# Reading a Nanobody Interface on DinB, One Mutation at a Time

## How the starting design sits

The target is DinB, the damage-inducible protein, from bacteria. The binder is a nanobody, a single antibody domain that meets its target mainly through three loops: CDR1, CDR2 and CDR3. Numbering runs sequentially along each chain as shown.

Target, DinB: MTTIENQIIETWFINHRTNLMLINSLTEEALNYTTSKRGGGTIGHQLAHIYNVRYWKLEKYDKSLIADLTTITAKDIKTISMLSDCHKVSAELIGKILGDGIKKNGEIKGFKRGVVPLLGYFISHEGHHRGNILLTLKNCGFKIPDELKYGIWEWNKI

Binder, starting design: QVQLQESGGGLVQAGGSLRLSCAASGSNFSIYVVGWYRQAPGKQRELVAHSRIDGRTEYADSVKGRFTISRDNAKNTVYLQMNSLKPEDTAVYYCNANRLRLGGRTLDYWGQGTQVTVSS

Predicted starting complex, target first:
Amino acid sequence: MTTIENQIIETWFINHRTNLMLINSLTEEALNYTTSKRGGGTIGHQLAHIYNVRYWKLEKYDKSLIADLTTITAKDIKTISMLSDCHKVSAELIGKILGDGIKKNGEIKGFKRGVVPLLGYFISHEGHHRGNILLTLKNCGFKIPDELKYGIWEWNKI
Amino acid sequence: QVQLQESGGGLVQAGGSLRLSCAASGSNFSIYVVGWYRQAPGKQRELVAHSRIDGRTEYADSVKGRFTISRDNAKNTVYLQMNSLKPEDTAVYYCNANRLRLGGRTLDYWGQGTQVTVSS
């Protein structure tokens, strides 16, 4: 694997670890925080959605990869540990399909633009939700630790 | 269930080479992190090399540049090419396959081990 190919894979896992830093900073109560007047779009819902998008891309690529997984619905959101586990398992499988695509000169079944644009899609999508979650935490009076607030930008250390 | 069968161990002179093989049965090998561990008498089992499911490899510092891990997912087999062998490489070598599961569980399978003895 070349230096650039390794960087592609590591970029995915750096992004994933910023999500784990966020997840591991939460209290169980914080999963229900929302800025919506109707009560939807909670932090738990957004973390589940990040995972569900990974699940759907994996399903489109190869259904055998998600044979022992399921999507997370709103009623399934119980604990930080459950969300963390789903994120960890799906991150390994996304790493696998990126690695497969690298071996096939950047081709990935189910995403015609290939490995690098798919990586960019996940980073953009998950960063969008991470920003919304951080804003929700602030608006609900949760004191964001400096280790999270500044640490998610330390990509040479993550 | 994954069952792992090592082969290729034996006695070799210092500076020599061996190739270990580990054949897996019972499951899709391509979604497992696979690797080699070793245990010398009176010592704890230590990591030698990993092959991750994304294609990246990791090595213990003591074997970097001398050992090479490779995998063939089509054959459900992982290999360890051991070159420039030293007496301190003498150990039982174990094949491992592991995978994270939901619920915080790790599926973790071990082979029976194969003896490698490096004489001076």

The structures here are computed, and the changes in binding are predicted, not measured.

The starting design brings all three loops to a mostly helical face of the target. From CDR1, binder I31 rests on target K96. In CDR2, binder R52 forms a salt bridge with target E92, I53 lies against E92, L93 and K96, and D54 touches I9 and G95. Binder R56 sits against target I9 and F13 and pairs with the acid E10.

CDR3 mixes charge and grease. Binder R99 and R101 both form salt bridges with target D68. Binder L100 meets K88 and V89, while L102 nestles among L69, C86 and V89. The backbone of binder G104 hydrogen-bonds to target D85.

Each candidate below is compared with the working design, meaning the best design so far. A mutation is carried forward only when its candidate becomes the new working design.

## CDR2 beside I9, E10 and F13

The first candidate is R56K, in CDR2. In the working design, R56 covers target I9 and F13 and forms a salt bridge with E10. Lysine keeps the positive charge but has a slimmer end. For the binder in complex with the target, the R56K variant is predicted to be a strongly affinity-reducing change. The working design is unchanged. The model finds no reliable placement for K56, so its new contacts can't be read. Since the charge is preserved, a likely inference is that arginine's broader end group matters here too.

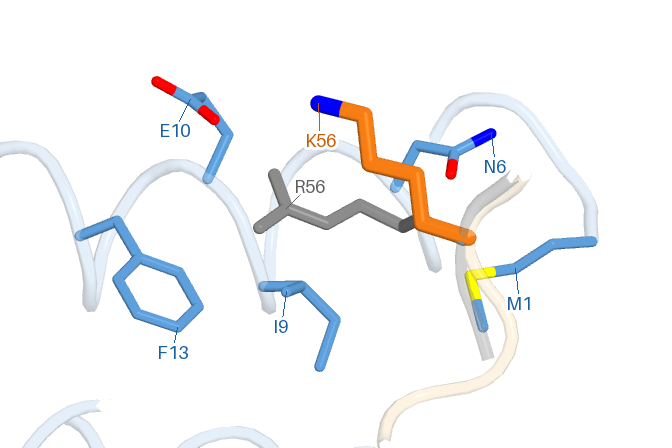
Close-up of R56K laid onto the earlier design's pose, with the old side chain gray, the new one orange, and target residues M1, N6, I9, E10 and F13 blue. These views use one predicted model apiece and draw its polar contacts as dashes; the text goes by what most predictions agree on, which may be fewer bonds.

## From CDR1 to the CDR3 loop

The next candidate is V34L/G103F. Binder V34, in CDR1, has no steady contact with the target. Binder G103, in CDR3, only grazes target D85. Here's my read on V34L/G103F: probably a gain in predicted affinity. This candidate becomes the working design, so L34 and F103 are carried forward. Yet L34 still has no steady target contact, and F103 makes only the same light touch on D85. The contacts don't explain the gain, and the pair can't be split to say which mutation supplies it.

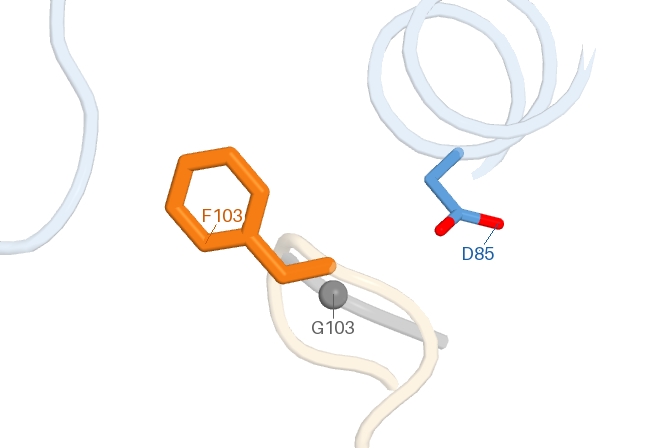
Close-up of G103F, with target residue D85.

Now take L100S, in CDR3. In the working design, the greasy L100 side chain lies on target K88. Following L100S, the target is expected to be bound worse than by the running best. The mutation is dropped. S100 keeps only a faint touch on target V89. The probable reason is size and polarity: serine is small and polar, and offers much less greasy surface than leucine.

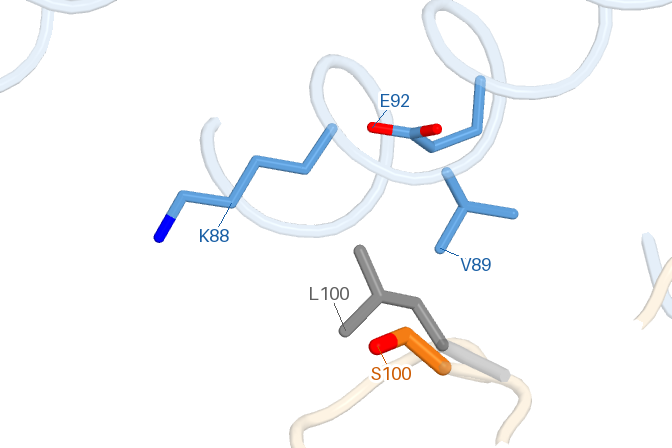
Close-up of L100S, with target residues K88, V89 and E92.

## Arginines facing the target's acids

The candidate R52I/R101D changes two charged positions. Binder R52, in CDR2, pairs with target E92, and binder R101, in CDR3, pairs with target D68. R52I/R101D vs. the running best: much weaker, by prediction. The working design keeps both arginines. Neither new residue has a trustworthy modelled position. Charge offers a plausible account, since isoleucine can't form a salt bridge and aspartate would place a negative charge near the negative D68. The two effects aren't separated.

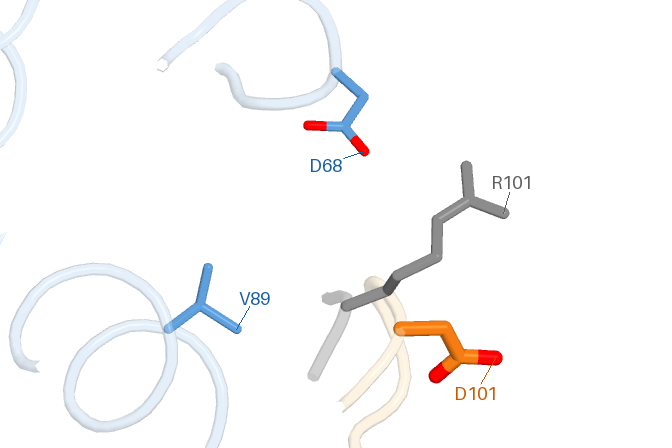
Close-up of R101D laid onto the earlier design's pose, with target residues D68 and V89.

Next comes S30N/R99V. Binder S30, in CDR1, lightly touches target K96, while R99, in CDR3, forms a salt bridge with target D68. For the binder in complex with the target, the S30N/R99V variant is predicted to be a strongly affinity-reducing change. Neither mutation is kept. The modelled pose is too uncertain to give contacts for N30 or V99. Valine has no charge to offer D68, which may account for much of the loss, but this candidate alone can't assign it to one position.

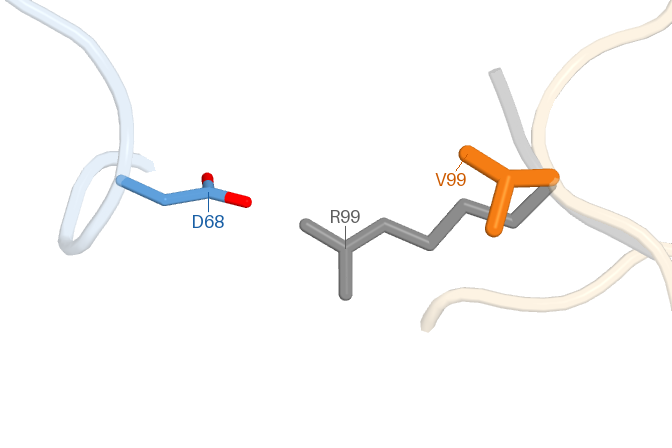
Close-up of R99V laid onto the earlier design's pose, with target residue D68.

## CDR3 over K88, D85 and C86

L100S returns with a partner in L100S/F103H. In the working design, binder L100 lies on target K88, and F103 grazes D85. Here's my read on L100S/F103H: probably a large loss in predicted affinity. The working design stands. S100 again makes only slight contact with target V89, while the backbone of H103 gains a hydrogen bond to D85 and binder L102 now touches D85. The salt bridges from binder R52 to E92 and from R101 to D68 are both gone. Losing two charge pairs is a reasonable explanation, though the share owed to each mutation remains open.

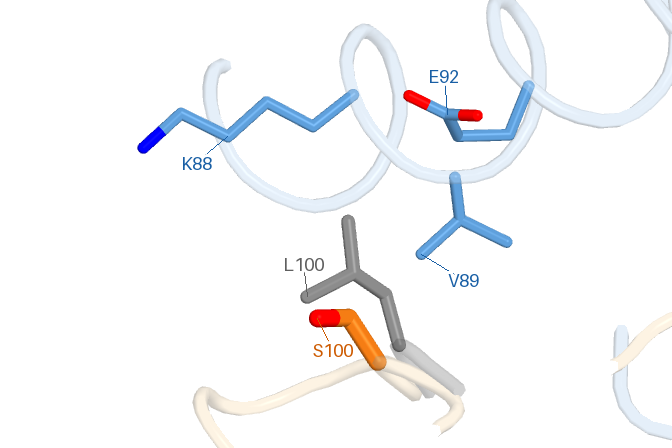
Close-up of L100S from the L100S/F103H candidate, with target residues K88, V89 and E92.

L102G tests the neighbouring greasy position. Binder L102 sits against target L69, C86 and V89. Following L102G, the target is predicted to be bound far worse than by the running best. L102 stays in place. G102 retains only light touches on D85, C86 and V89, although binder L100 gains contact with V89. The likely cause is the missing side chain, since glycine has nothing with which to fill the space leucine occupied.

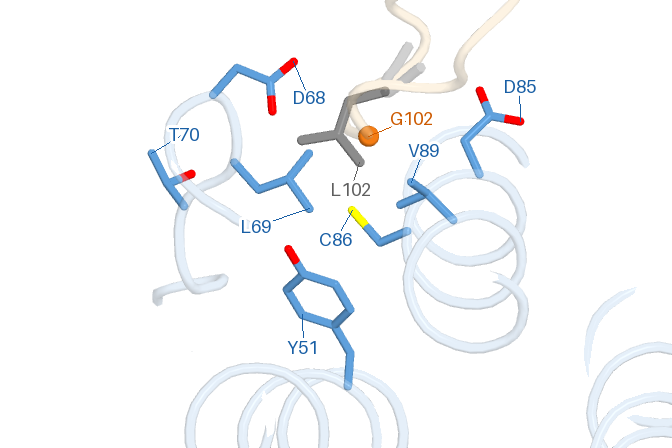
Close-up of L102G, with target residues Y51, D68, L69, T70, D85, C86 and V89.

## CDR2 and CDR3 in combination

Back in CDR2, the candidate is G55A/R56Y. Binder G55 lightly touches target M1, and R56 lies against I9 and F13. G55A/R56Y vs. the running best: much weaker, by prediction. Both original residues remain. No dependable contacts can be read for A55 or Y56. Tyrosine could offer an aromatic surface to I9 and F13, but it lacks arginine's positive charge. That loss is a plausible factor, with the added methyl group at position 55 as a possible second one.

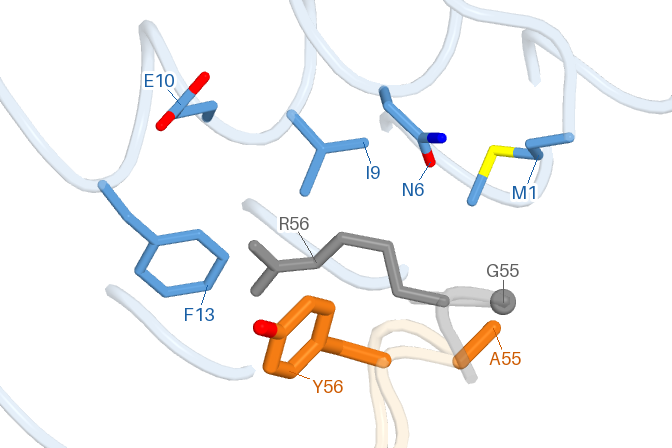
Close-up of R56Y and G55A, with target residues M1, N6, I9, E10 and F13.

F103N now tests the phenylalanine carried forward earlier. Binder F103 makes only a light contact with target D85. For the binder in complex with the target, the F103N variant is predicted to be an affinity-reducing change. F103 is retained. N103 touches D85 just as lightly, so the direct contacts don't distinguish the two residues. Elsewhere, however, binder R101 loses its salt bridge with D68, which may contribute to the loss.

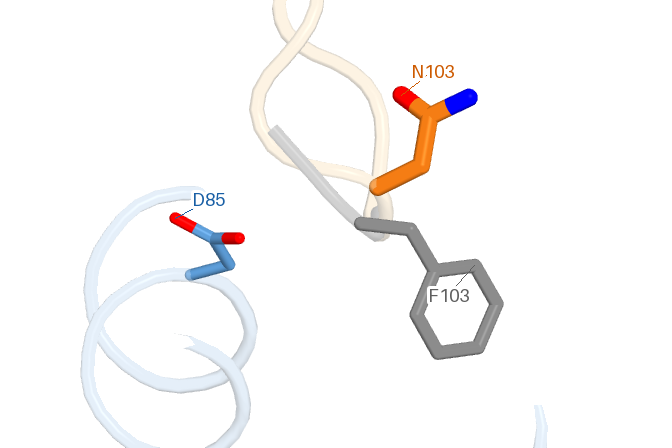
Close-up of F103N, with target residue D85.

R56Y/L100W joins the two loops. Binder R56 covers target I9 and F13, while L100 lies on K88. Here's my read on R56Y/L100W: probably a large loss in predicted affinity. The working design goes on without either mutation. The model can't place Y56 or W100 with confidence. Y56 again removes a positive charge, and W100 is much bulkier than leucine. Either could be responsible, and this candidate doesn't tell them apart.

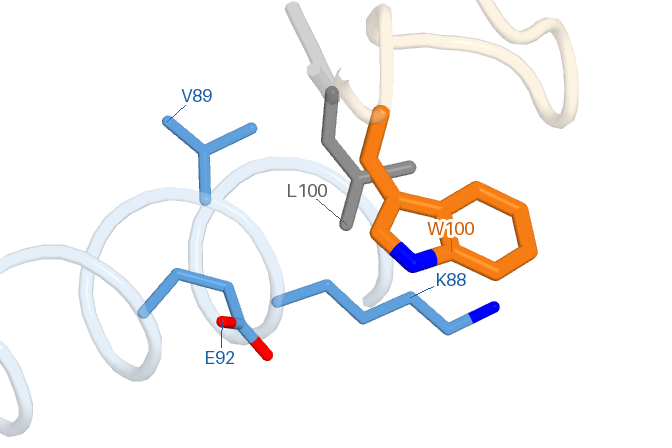
Close-up of L100W laid onto the earlier design's pose, with target residues K88, V89 and E92.

R99L examines binder position 99 on its own. R99 forms a salt bridge with target D68. Following R99L, the target is predicted to be bound far worse than by the running best. The arginine is kept. L99 has no reliably modelled contacts. Leucine is a sizeable side chain but carries no charge, so the simplest inference is that D68 needs a positive partner at this position.

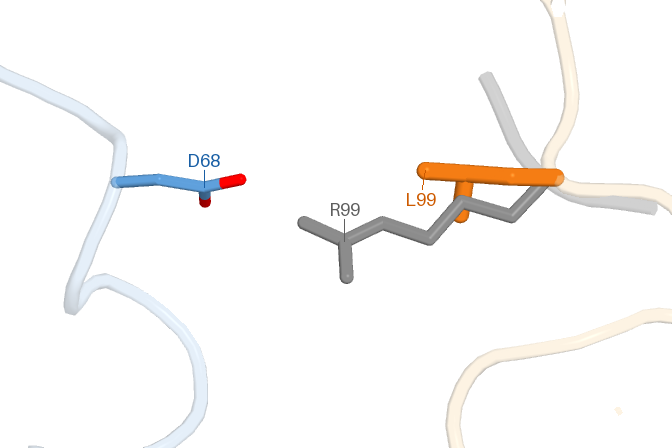
Close-up of R99L laid onto the earlier design's pose, with target residue D68.

D54G/L100F again changes CDR2 and CDR3 together. Binder D54 touches target I9 and G95, and L100 lies on K88. D54G/L100F vs. the running best: much weaker, by prediction. Neither mutation is adopted. The new residues can't be placed confidently. Glycine removes the side chain at position 54, and phenylalanine adds an aromatic ring at position 100. Both are possible causes, and the blame can't be divided.

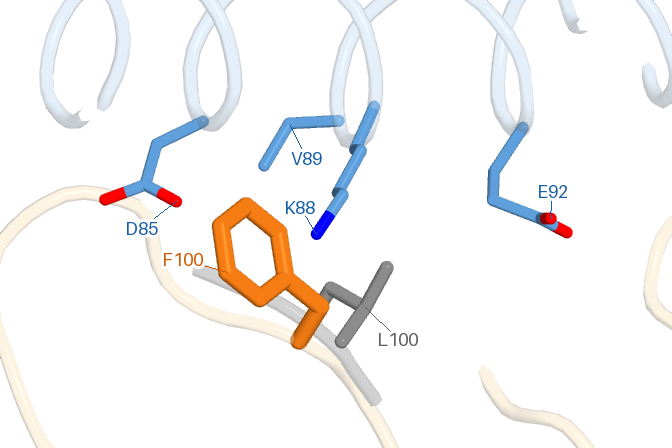
Close-up of L100F laid onto the earlier design's pose, with target residues D85, K88, V89 and E92.

L102F/F103P alters two adjacent CDR3 residues. Binder L102 sits against target L69, C86 and V89, and F103 grazes D85. For the binder in complex with the target, the L102F/F103P variant is predicted to be an affinity-reducing change. The working design is untouched. F102 reaches target Y51, I72, M82, D85 and C86, and its backbone hydrogen-bonds with the backbones of D68 and T70. P103 rests on T70. Against these gains, binder R101 touches D68 without its salt bridge, the G104 backbone bond to D85 disappears, and binder D54 comes close to the like-charged E92. These losses may outweigh the added contact.

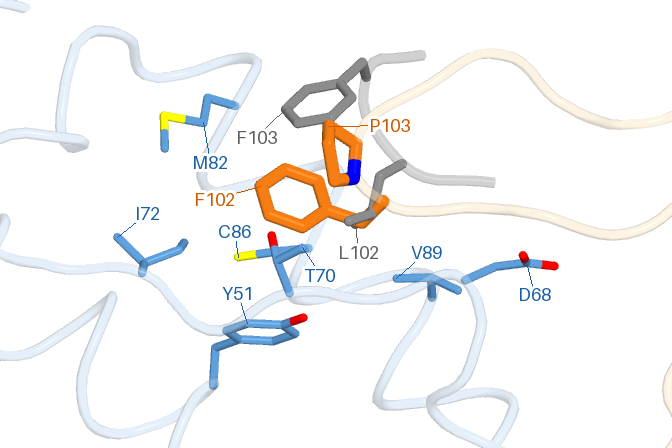
Close-up of L102F and F103P, with target residues Y51, D68, T70, I72, M82, C86 and V89.

D54S/L100W is the next pairing. Binder D54 touches target I9 and G95, while L100 lies on K88. Here's my read on D54S/L100W: probably a large loss in predicted affinity. D54 and L100 remain. The whole pose shifts. S54 meets target F13 and G95 and hydrogen-bonds to E92, while W100 meets D85 and V89. Binder I31 moves from K96 to L65, R56 loses I9, and R101 loses its salt bridge with D68. Tryptophan's bulk may help displace the binder, but the contribution of D54S isn't isolated.

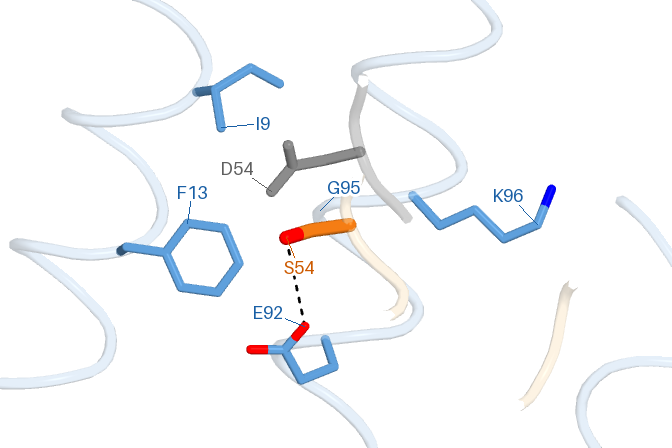
Close-up of D54S, with target residues I9, F13, E92, G95 and K96.

L102F now appears alone. Binder L102 still sits against target L69, C86 and V89. Following L102F, the target is expected to be bound worse than by the running best. Leucine is kept. F102 touches target Y51, L69, T70, I72 and C86, so a shortage of contacts isn't the explanation. The bulk and stiffness of the aromatic ring may make it a poorer fit, though the contacts don't prove that.

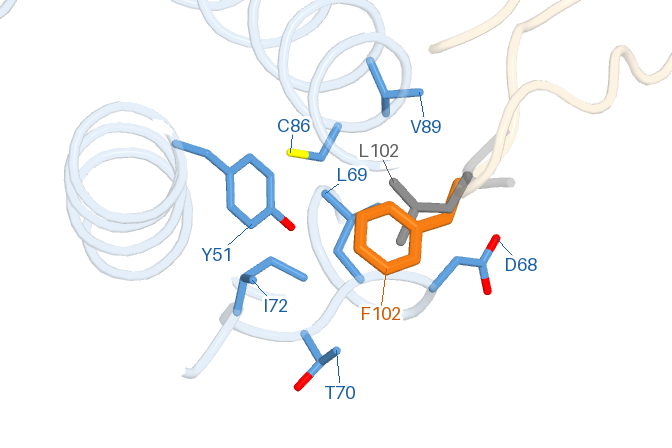
Close-up of L102F, with target residues Y51, D68, L69, T70, I72, C86 and V89.

## CDR1 near K96

S30D places a negative charge in CDR1. Binder S30 lightly touches target K96, a positively charged residue. S30D vs. the running best: about equivalent, by prediction. With no clear gain, S30 stays. D30 makes the same light contact with K96. Opposite charges could attract, but the modelled contact gives no sign of a salt bridge, which fits the small effect.

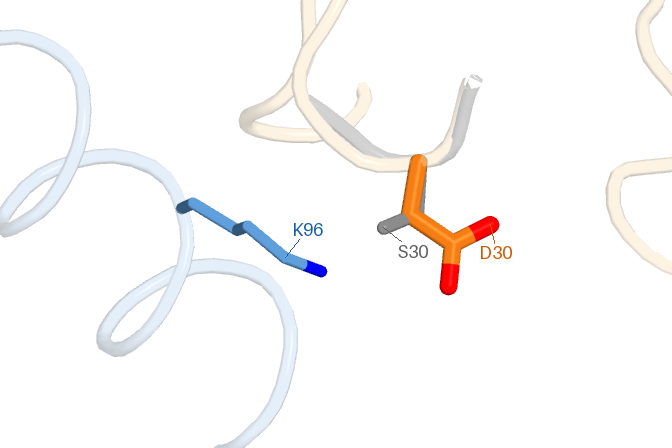
Close-up of S30D, with target residue K96.

I31L swaps one greasy side chain for another of the same size. Binder I31 lies on target K96. For the binder in complex with the target, the I31L variant is predicted to be a roughly affinity-neutral change. The working design keeps I31. L31 holds K96 and adds target L65, while binder L100 loses its contact with K88. The similar chemistry, along with a contact gained and another lost, plausibly leaves little net change.

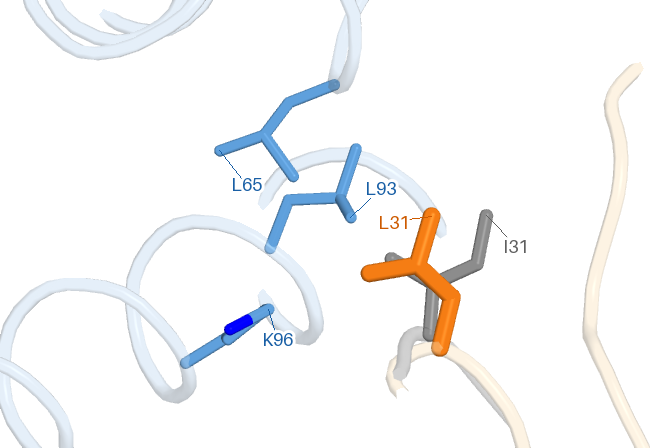
Close-up of I31L, with target residues L65, L93 and K96.

## Position 102 in CDR3

L102M exchanges leucine for a longer, flexible, unbranched side chain. Binder L102 sits against target L69, C86 and V89. Here's my read on L102M: probably a gain in predicted affinity. The candidate becomes the working design, and M102 is carried forward. M102 touches target Y51, L69, T70 and I72, while binder L100 gains V89. A reasonable inference is that methionine reaches much of the surface phenylalanine did, without a rigid ring to accommodate.

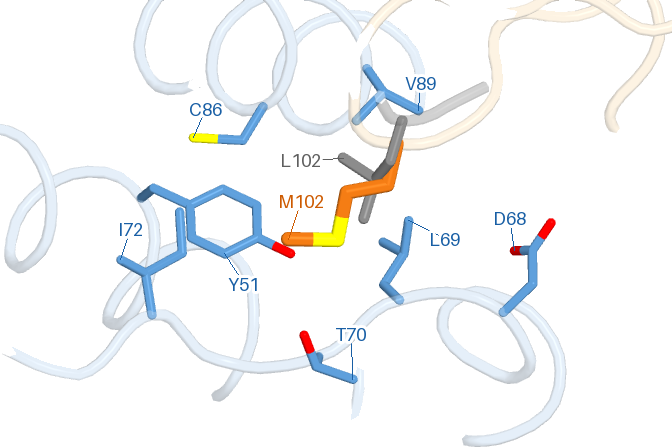
Close-up of L102M, with target residues Y51, D68, L69, T70, I72, C86 and V89.

The best design overall therefore combines V34L, G103F and L102M, and it is predicted to bind better than the starting design.

Final design: QVQLQESGGGLVQAGGSLRLSCAASGSNFSIYVLGWYRQAPGKQRELVAHSRIDGRTEYADSVKGRFTISRDNAKNTVYLQMNSLKPEDTAVYYCNANRLRMFGRTLDYWGQGTQVTVSS

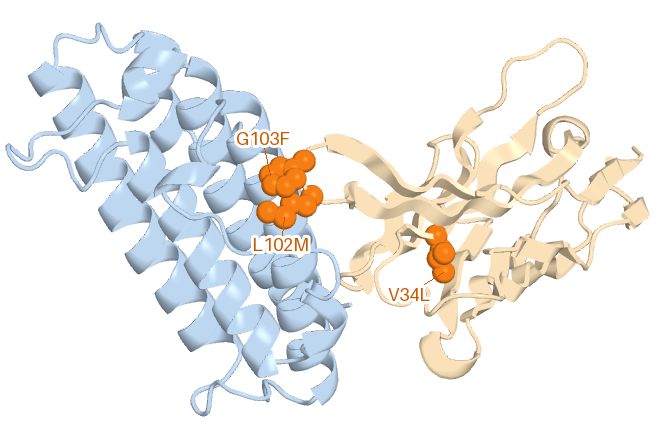
The whole final complex, with the target pale blue, the binder pale orange, and the side chains that differ from the start shown as orange spheres.

## What this target wants from a binder

The predictions favor a binder that answers the target's acids with arginine and fills the space between them with well-sized greasy side chains.

The clearest charged position is binder 99. Arginine there faces target D68, and leucine alone is predicted to cost a great deal. At binder 56, arginine is also favored, beside I9, F13 and E10. Even lysine is predicted to do much worse, so keeping the charge isn't enough. Tyrosine fares badly too, though only in combinations. Arginine at 52, facing E92, looks sensible, but it was changed only alongside R101. The case for R101 is less certain still, because the final model's confident contacts pair D68 with R99 alone.

Binder 102 wants a greasy side chain that is long and flexible. Methionine is favored over leucine, phenylalanine is predicted to be worse, and glycine far worse. At binder 100, leucine is the safe choice. Serine alone weakens the predicted binding, while the aromatic replacements appear only in poor combinations, so their own effects remain uncertain.

Phenylalanine at 103 is favored over asparagine and touches target M82 in the final model, but its advantage over the original glycine was never separated from V34L. D54 is best left alone for now, as both of its replacements came with changes at L100. In CDR1, position 31 accepts isoleucine or leucine, and position 30 tolerates aspartate with little predicted effect.

What to avoid, then, is removing the positive charge opposite D68, trimming the greasy side chains of CDR3, or assuming that more contacts mean tighter binding. L102F touches plenty of the target and is still predicted to be weaker.